# Reading a nanobody interface with a DUF503 protein

The target is a bacterial DUF503 domain-containing protein: MVVGVLKLRFRLFGVASLKEKRKVVKGIIGRIQTHFQAAAAETDLNDLHQSAEVGVTIVGNDARLINSRLDKIVDAVEAWGLAVITESEMEIIHL

The starting nanobody, numbered sequentially along its chain: EVQLVESGGGLVQPGGSLTLSCAASGFEFSGNTLAWYRQAPGKKRELVAGIYVSGSTAYMDSVKGRFTISRDNAKNSVYLQMNSLRAEDTAVYYCAAYPREGHLGDSNYHYWGQGTLVTVSS

Backbone model:
Amino acid sequence: MVVGVLKLRFRLFGVASLKEKRKVVKGIIGRIQTHFQAAAAETDLNDLHQSAEVGVTIVGNDARLINSRLDKIVDAVEAWGLAVITESEMEIIHL
Amino acid sequence: EVQLVESGGGLVQPGGSLTLSCAASGFEFSGNTLAWYRQAPGKKRELVAGIYVSGSTAYMDSVKGRFTISRDNAKNSVYLQMNSLRAEDTAVYYCAAYPREGHLGDSNYHYWGQGTLVTVSS
Repeated sequence: MVVGVLKLRFRLFGVASLKEKRKVVKGIIGRIQTHFQAAAAETDLNDLHQSAEVGVTIVGNDARLINSRLDKIVDAVEAWGLAVITESEMEIIHL
Repeated sequence: EVQLVESGGGLVQPGGSLTLSCAASGFEFSGNTLAWYRQAPGKKRELVAGIYVSGSTAYMDSVKGRFTISRDNAKNSVYLQMNSLRAEDTAVYYCAAYPREGHLGDSNYHYWGQGTLVTVSS
């Protein structure tokens, strides 16, 4: 079993409240889930208005395919232009 | 030594234009996401625009259609073309660089310039 993990940190545009931030972050998460059928959630920085951390996971049996799909998720998030990715980390775990 | 040096700031009338430049040295420029931030007196620094290695861009809503971020990897430079300037755009503008990570990489560092002042006043 192979698990792919992607951690993304964002800087967000001009949000004034945690409620406004959560709407933007939920939008990013929902697009990831819909376009890639991946598990995604906010995983840290929950109390910051202008920053967020989103975790993404996929499971499969082919590490190269998982790595390629995680790369495509990063590329799509960049192309959507909803925020700026300031950090990205990826790990492939064999179980 | 890593350096980011902003230039092109100045005094301009409302509706005017400026081009900001940021020259980078001491790191692999072409492998970084570049961004412009601004900070007005008494306010938090805010993200204005970003440009990725791929060339994909993102903008603050209030600057969309007025500002254009671009990069020139041959000159290790990032630019911000600012058109239709407003009094609300008055701030110190900073460029920033963020390494793009692949799997198993370490990208926990990012770099800032010292800023260039833009004043929009009639």

All structures and outcomes here are computed rather than measured, so read each effect on binding as a prediction.

## CDR3 and the target's strands

Problem: What does binder substitution H103S do to complex formation?

Solution: Complex formation is predicted to be strongly disfavoured against the starting design, our reference. H103, in CDR3, has no steady target contact, and the serine variant cannot be placed reliably, so contacts do not explain the loss.

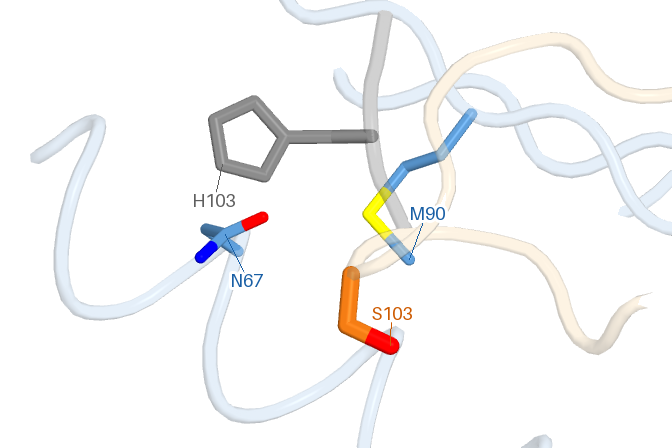
H103S overlaid on the reference pose, with the old side chain gray, the new one orange and target residues N67 and M90 blue. Dashes in these pictures mark polar contacts in a single prediction; only those that persist from model to model count as bonds in the text.

Problem: Does Y98L make a better or a worse binder?

Solution: A worse one, by prediction. Binder Y98 rests against T86 on a target strand, while the leucine variant's position is uncertain. Leucine is hydrophobic too, which suggests that hydrophobicity alone cannot replace tyrosine's flat ring and hydroxyl.

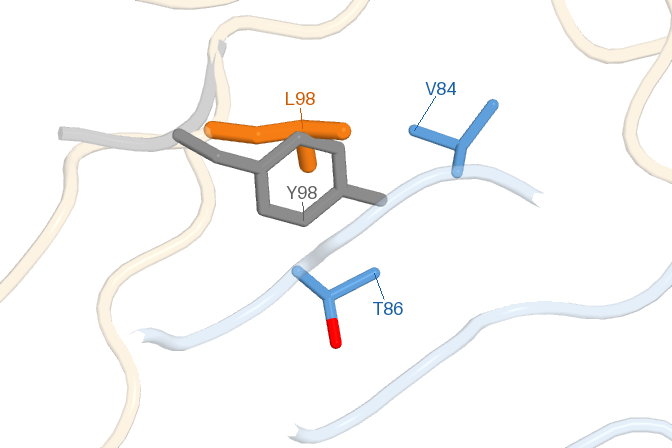
Y98L beside target V84 and T86.

Problem: How does Y98T affect binding?

Solution: Negatively, and the predicted loss is large. No dependable pose shows what replaces tyrosine's contact with target T86. Short, branched threonine may be unable to span the gap.

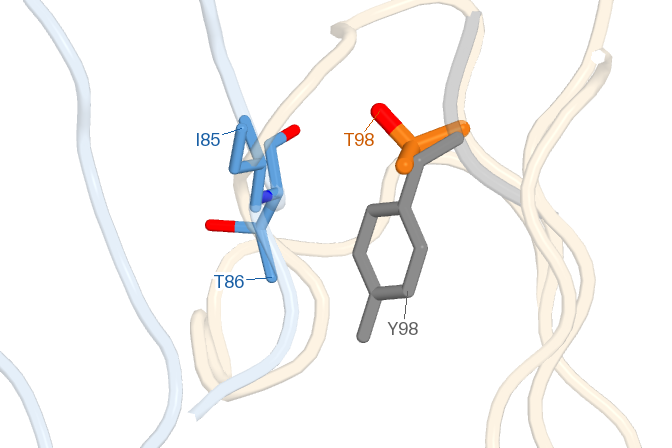
Y98T overlaid on the reference pose, with target I85 and T86.

Problem: Which way does affinity move with S54T+Y59K+Y98G?

Solution: Sharply downward, in the prediction. In the reference, binder S54 grazes target E78, binder Y59 grazes target F13, and binder Y98 lies against target T86. The variant has no clear placement. Removing the side chain at 98 is a plausible cause given the preceding rounds, but this round cannot separate the substitutions.

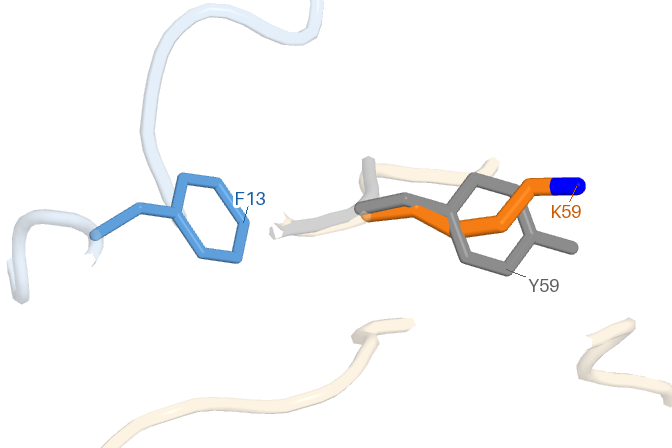
Y59K overlaid on the reference pose, with target F13.

## CDR2 and CDR3 around the helix and strands

Problem: What do you expect of complex formation with Y52N?

Solution: It is predicted to be heavily disfavoured. Binder Y52, in CDR2, leans on E78 of the target helix and hydrogen-bonds to the backbone of target A83 and I85. The variant's pose is unresolved. Asparagine can form hydrogen bonds, but probably lacks the reach and surface to do both jobs.

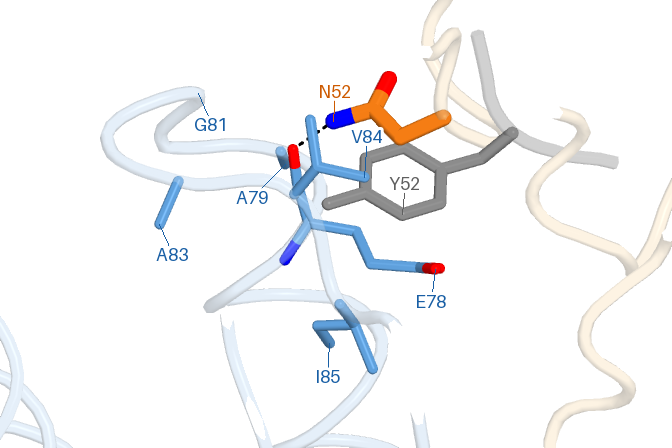
Y52N among target residues including E78, A83 and I85.

Problem: Would you call Y52R a better or a worse binder?

Solution: A far worse one, as modelled. Arginine might seem a natural partner for acidic target E78, yet no trustworthy pose emerges. A flexible, charged chain apparently cannot stand in for a rigid ring with a hydrogen-bonding tip.

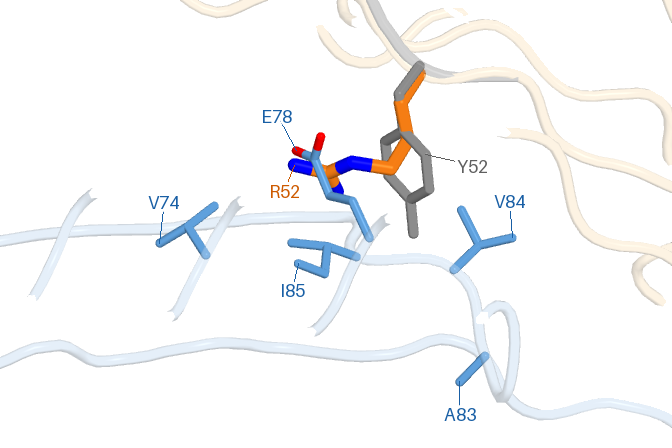
Y52R overlaid on the reference pose, near target V74, E78, A83 and I85.

Problem: What is the effect of P99L+H103Q+N108D on binding?

Solution: Strongly negative, by prediction. Binder P99 and H103 make no lasting target contact, and N108 only brushes target E87. The variant cannot be positioned with confidence, leaving the loss unexplained by contacts. A changed CDR3 shape or repulsion between acidic groups could contribute, but no single substitution can be blamed.

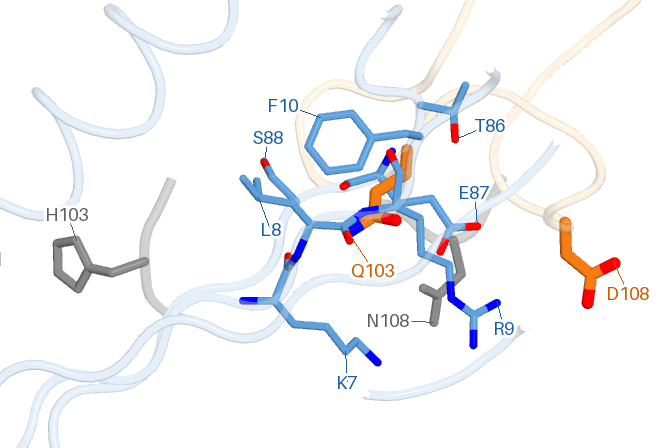
H103Q and N108D overlaid on the reference pose, near target K7 to F10 and T86 to S88.

Problem: Where does S54R send affinity?

Solution: Upward, in the prediction. Serine only skims target E78, whereas arginine forms a salt bridge with target D75. The longer side chain seems to bring this acidic helix within reach. S54R is carried forward into the reference.

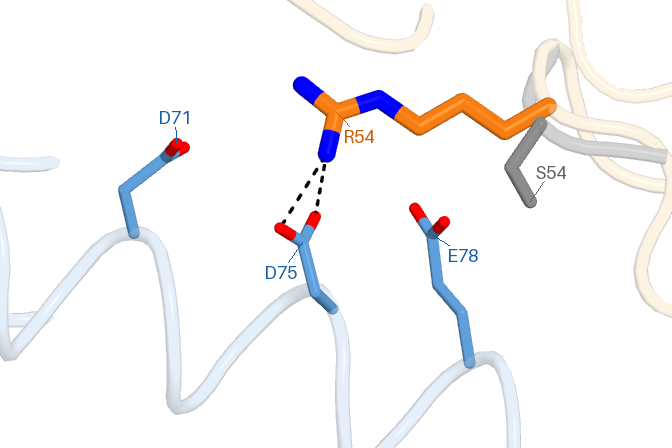
S54R with target D71, D75 and E78.

Problem: How does complex formation fare with G50A+A58L+Y98F?

Solution: It is predicted to be strongly disfavoured. Binder G50 sits just against target V84, binder A58 meets target F13 and G81, and binder Y98 now covers target V84 and T86. The variant yields no reliable arrangement. Added bulk at 50 or 58, or the missing hydroxyl at 98, could each be responsible.

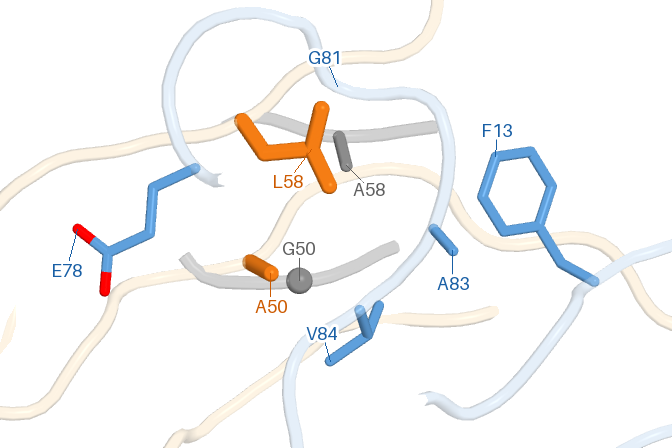
A58L and G50A near target F13, G81 and V84.

Problem: Is the binder better or worse with R54N?

Solution: Much worse, as computed. The arginine that pairs with target D75 is gone, and the new pose is uncertain. Asparagine may simply be too short to engage the helix.

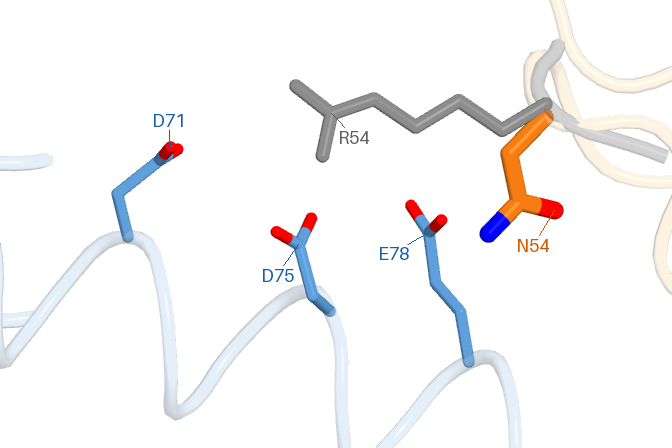
R54N overlaid on the reference pose, with target D71, D75 and E78.

Problem: Briefly, what is the effect of Y98R on binding?

Solution: Negative, by a wide predicted margin. Tyrosine lies across target V84 and T86, while the arginine variant finds no convincing fit. These uncharged strand residues likely suit a ring better than a positive charge.

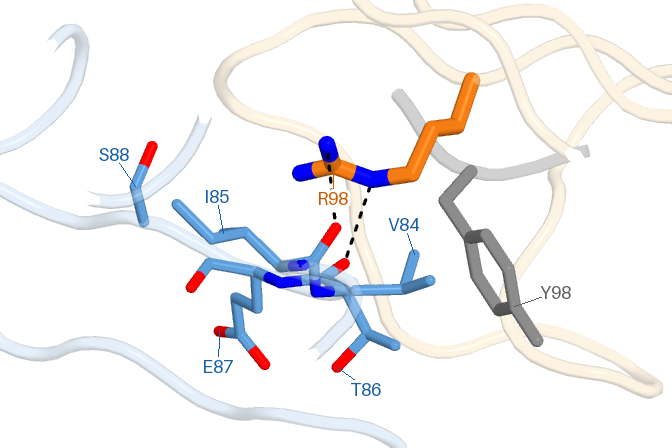
Y98R alongside target V84 to S88.

Problem: In which direction does G50S move affinity?

Solution: Steeply downward, by prediction. Binder G50 makes only glancing contact with target V84, and the serine variant has no well-defined pose. Since glycine lacks a side chain, even serine may crowd this spot or disturb the local backbone.

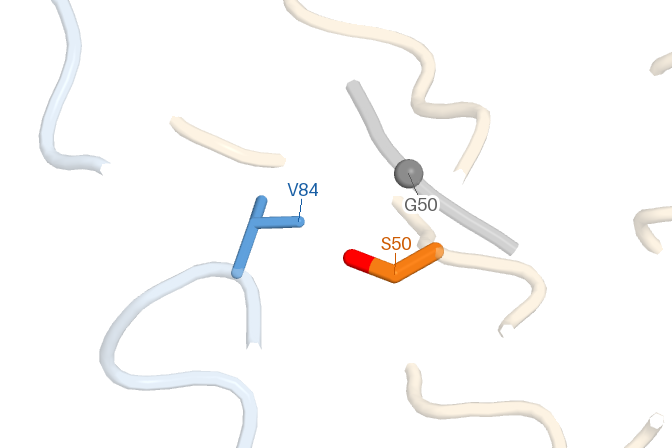
G50S next to target V84.

Problem: Can you predict how E101I affects complex formation?

Solution: Complex formation is predicted to be favoured. Binder E101 has no steady partner, while isoleucine lightly touches target D71 and S88. Nearby, binder G102 gains a backbone-to-backbone hydrogen bond with target M90, and binder N108 gains a hydrogen bond to target E89. Removing a negative charge may let CDR3 settle against this acidic surface. E101I joins S54R in the reference.

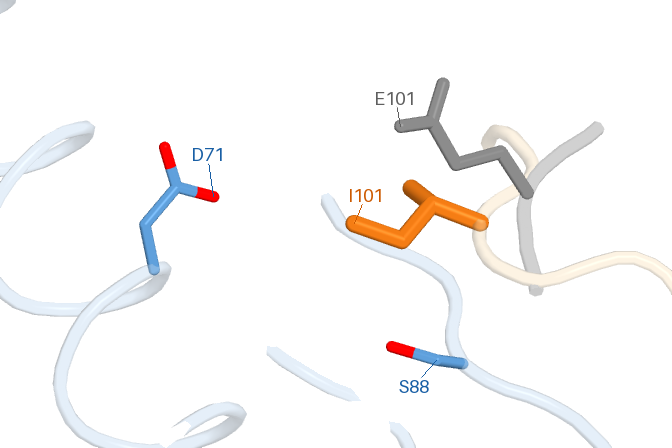
E101I with target D71 and S88.

## CDR1, CDR2 and the neighbouring framework

Problem: Does E28T+N32Y+A58G give a better or a worse binder?

Solution: A better one, as modelled. Binder positions 28 and 32, in CDR1, have no steady target contact before or after. At 58, alanine's packing against target F13 and G81 fades to a light touch.

Elsewhere, the backbone of binder R45 gains a hydrogen bond to target Q50, and binder L47 gains packing with target L12 and a backbone hydrogen bond with target G14. Binder S56 and L104 lose their packing against target E78 and K7, respectively, and the bond from binder G102 to target M90 disappears. Glycine may let the framework sit closer, though its contribution is not isolated. All three substitutions enter the reference.

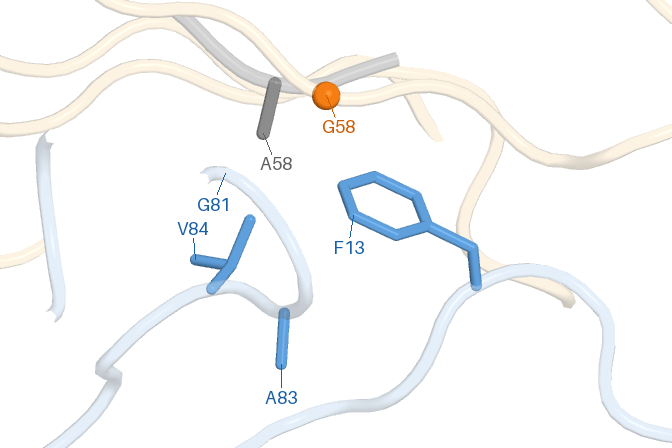
A58G with target F13, G81, A83 and V84.

Problem: What verdict describes the effect of S56V on binding?

Solution: Negative, by prediction. In this reference, binder S56 hydrogen-bonds to the backbone of target E78 and rests on target A79. Valine keeps the A79 contact but has no hydroxyl for the bond, a likely reason for the decline. Binder I101 also loses its packing against target V74.

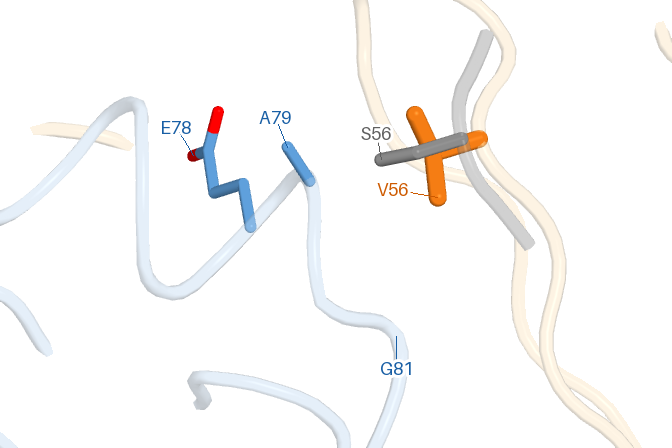
S56V with target E78, A79 and G81.

Problem: Which way does Y52H take affinity?

Solution: Downward, as computed. Histidine keeps the packing against target E78 and the hydrogen bond to target I85's backbone, but loses both the packing against I85 and the bond to target A83. Binder R100 gains a salt bridge with target D71, evidently without making up the difference. The smaller ring appears to do only part of tyrosine's work.

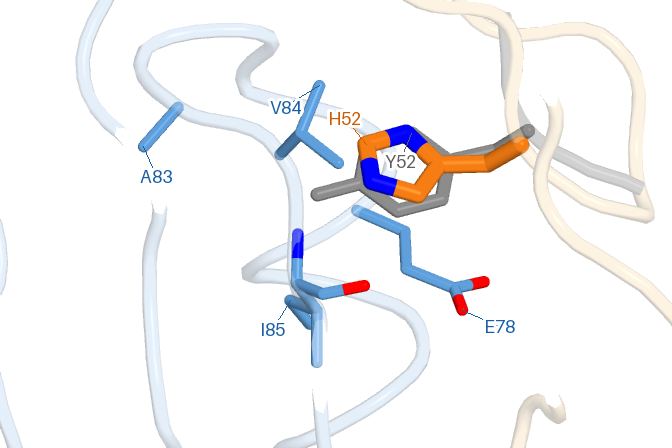
Y52H with target E78, A83, V84 and I85.

Problem: What happens to complex formation with R54Y?

Solution: It is predicted to be about unchanged, and the reference keeps R54. The salt bridge with target D75 gives way to faint contacts with target D75 and E78. In this background, then, the charge seems dispensable. Since serine and asparagine both fare worse than arginine in earlier rounds, side-chain size may matter more.

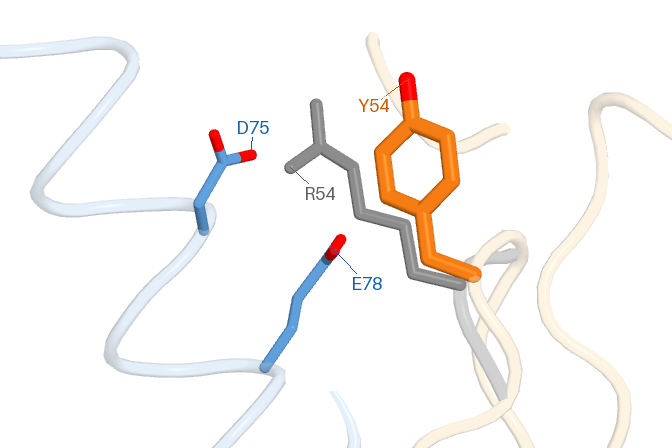
R54Y with target D75 and E78.

Problem: Would G58I leave us with a better or a worse binder?

Solution: A far worse one, by prediction. Glycine scarcely meets target F13 and G81, while isoleucine presses against both, plus target A83 and V84. Binder R100 also gains a salt bridge with target D71, and binder G102 a backbone hydrogen bond with target S88.

However, binder L47 loses its packing with target L12 and its backbone bond with target G14, and binder Y52 no longer packs against target I85. Isoleucine probably acts as a wedge, adding local contact while displacing more valuable interactions.

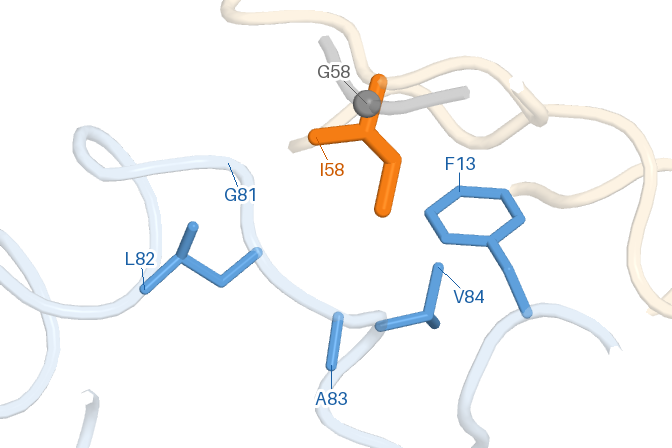
G58I with target F13 and G81 to V84.

## What this target wants from a binder

The best design overall carries E28T+N32Y+S54R+A58G+E101I. It is predicted to bind far better than the start, and its interface is modelled with confidence.

Its sequence: EVQLVESGGGLVQPGGSLTLSCAASGFTFSGYTLAWYRQAPGKKRELVAGIYVRGSTGYMDSVKGRFTISRDNAKNSVYLQMNSLRAEDTAVYYCAAYPRIGHLGDSNYHYWGQGTLVTVSS

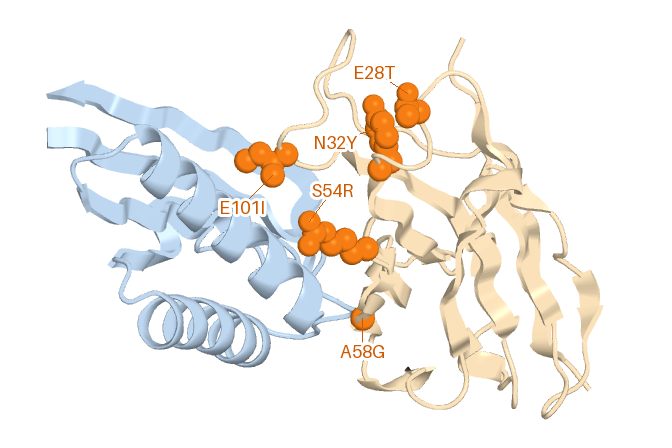
The final complex, with the target pale blue, the binder pale orange and side chains that differ from the start as orange spheres.

The predictions favour tyrosine at binder positions 52 and 98. Y52 links target E78 with the backbone of target A83 and I85, while Y98 covers target V84 and T86. Every replacement tried alone at either position lowers predicted binding.

Along the acidic helix, they favour a large residue at binder 54, either arginine or tyrosine, and a hydrogen-bonding serine at 56. In CDR3, binder R100 forms salt bridges with target D75 and E78, and binder H110 contacts target T86 and E87, though neither is varied here. Isoleucine is preferred to glutamate at binder 101, where it ends up against target V74, S88 and M90.

They also favour glycine at binder 50 and very little bulk at 58. This plausibly leaves room for framework residues Y37, R45, L47 and M60 to meet the target stretch from R11 to G14.

The predictions argue against enlarging binder 50 or 58, shortening 54, or removing the hydroxyl at 56. They also caution against treating a residue such as binder H103 as free to change just because it has no steady contact with the target.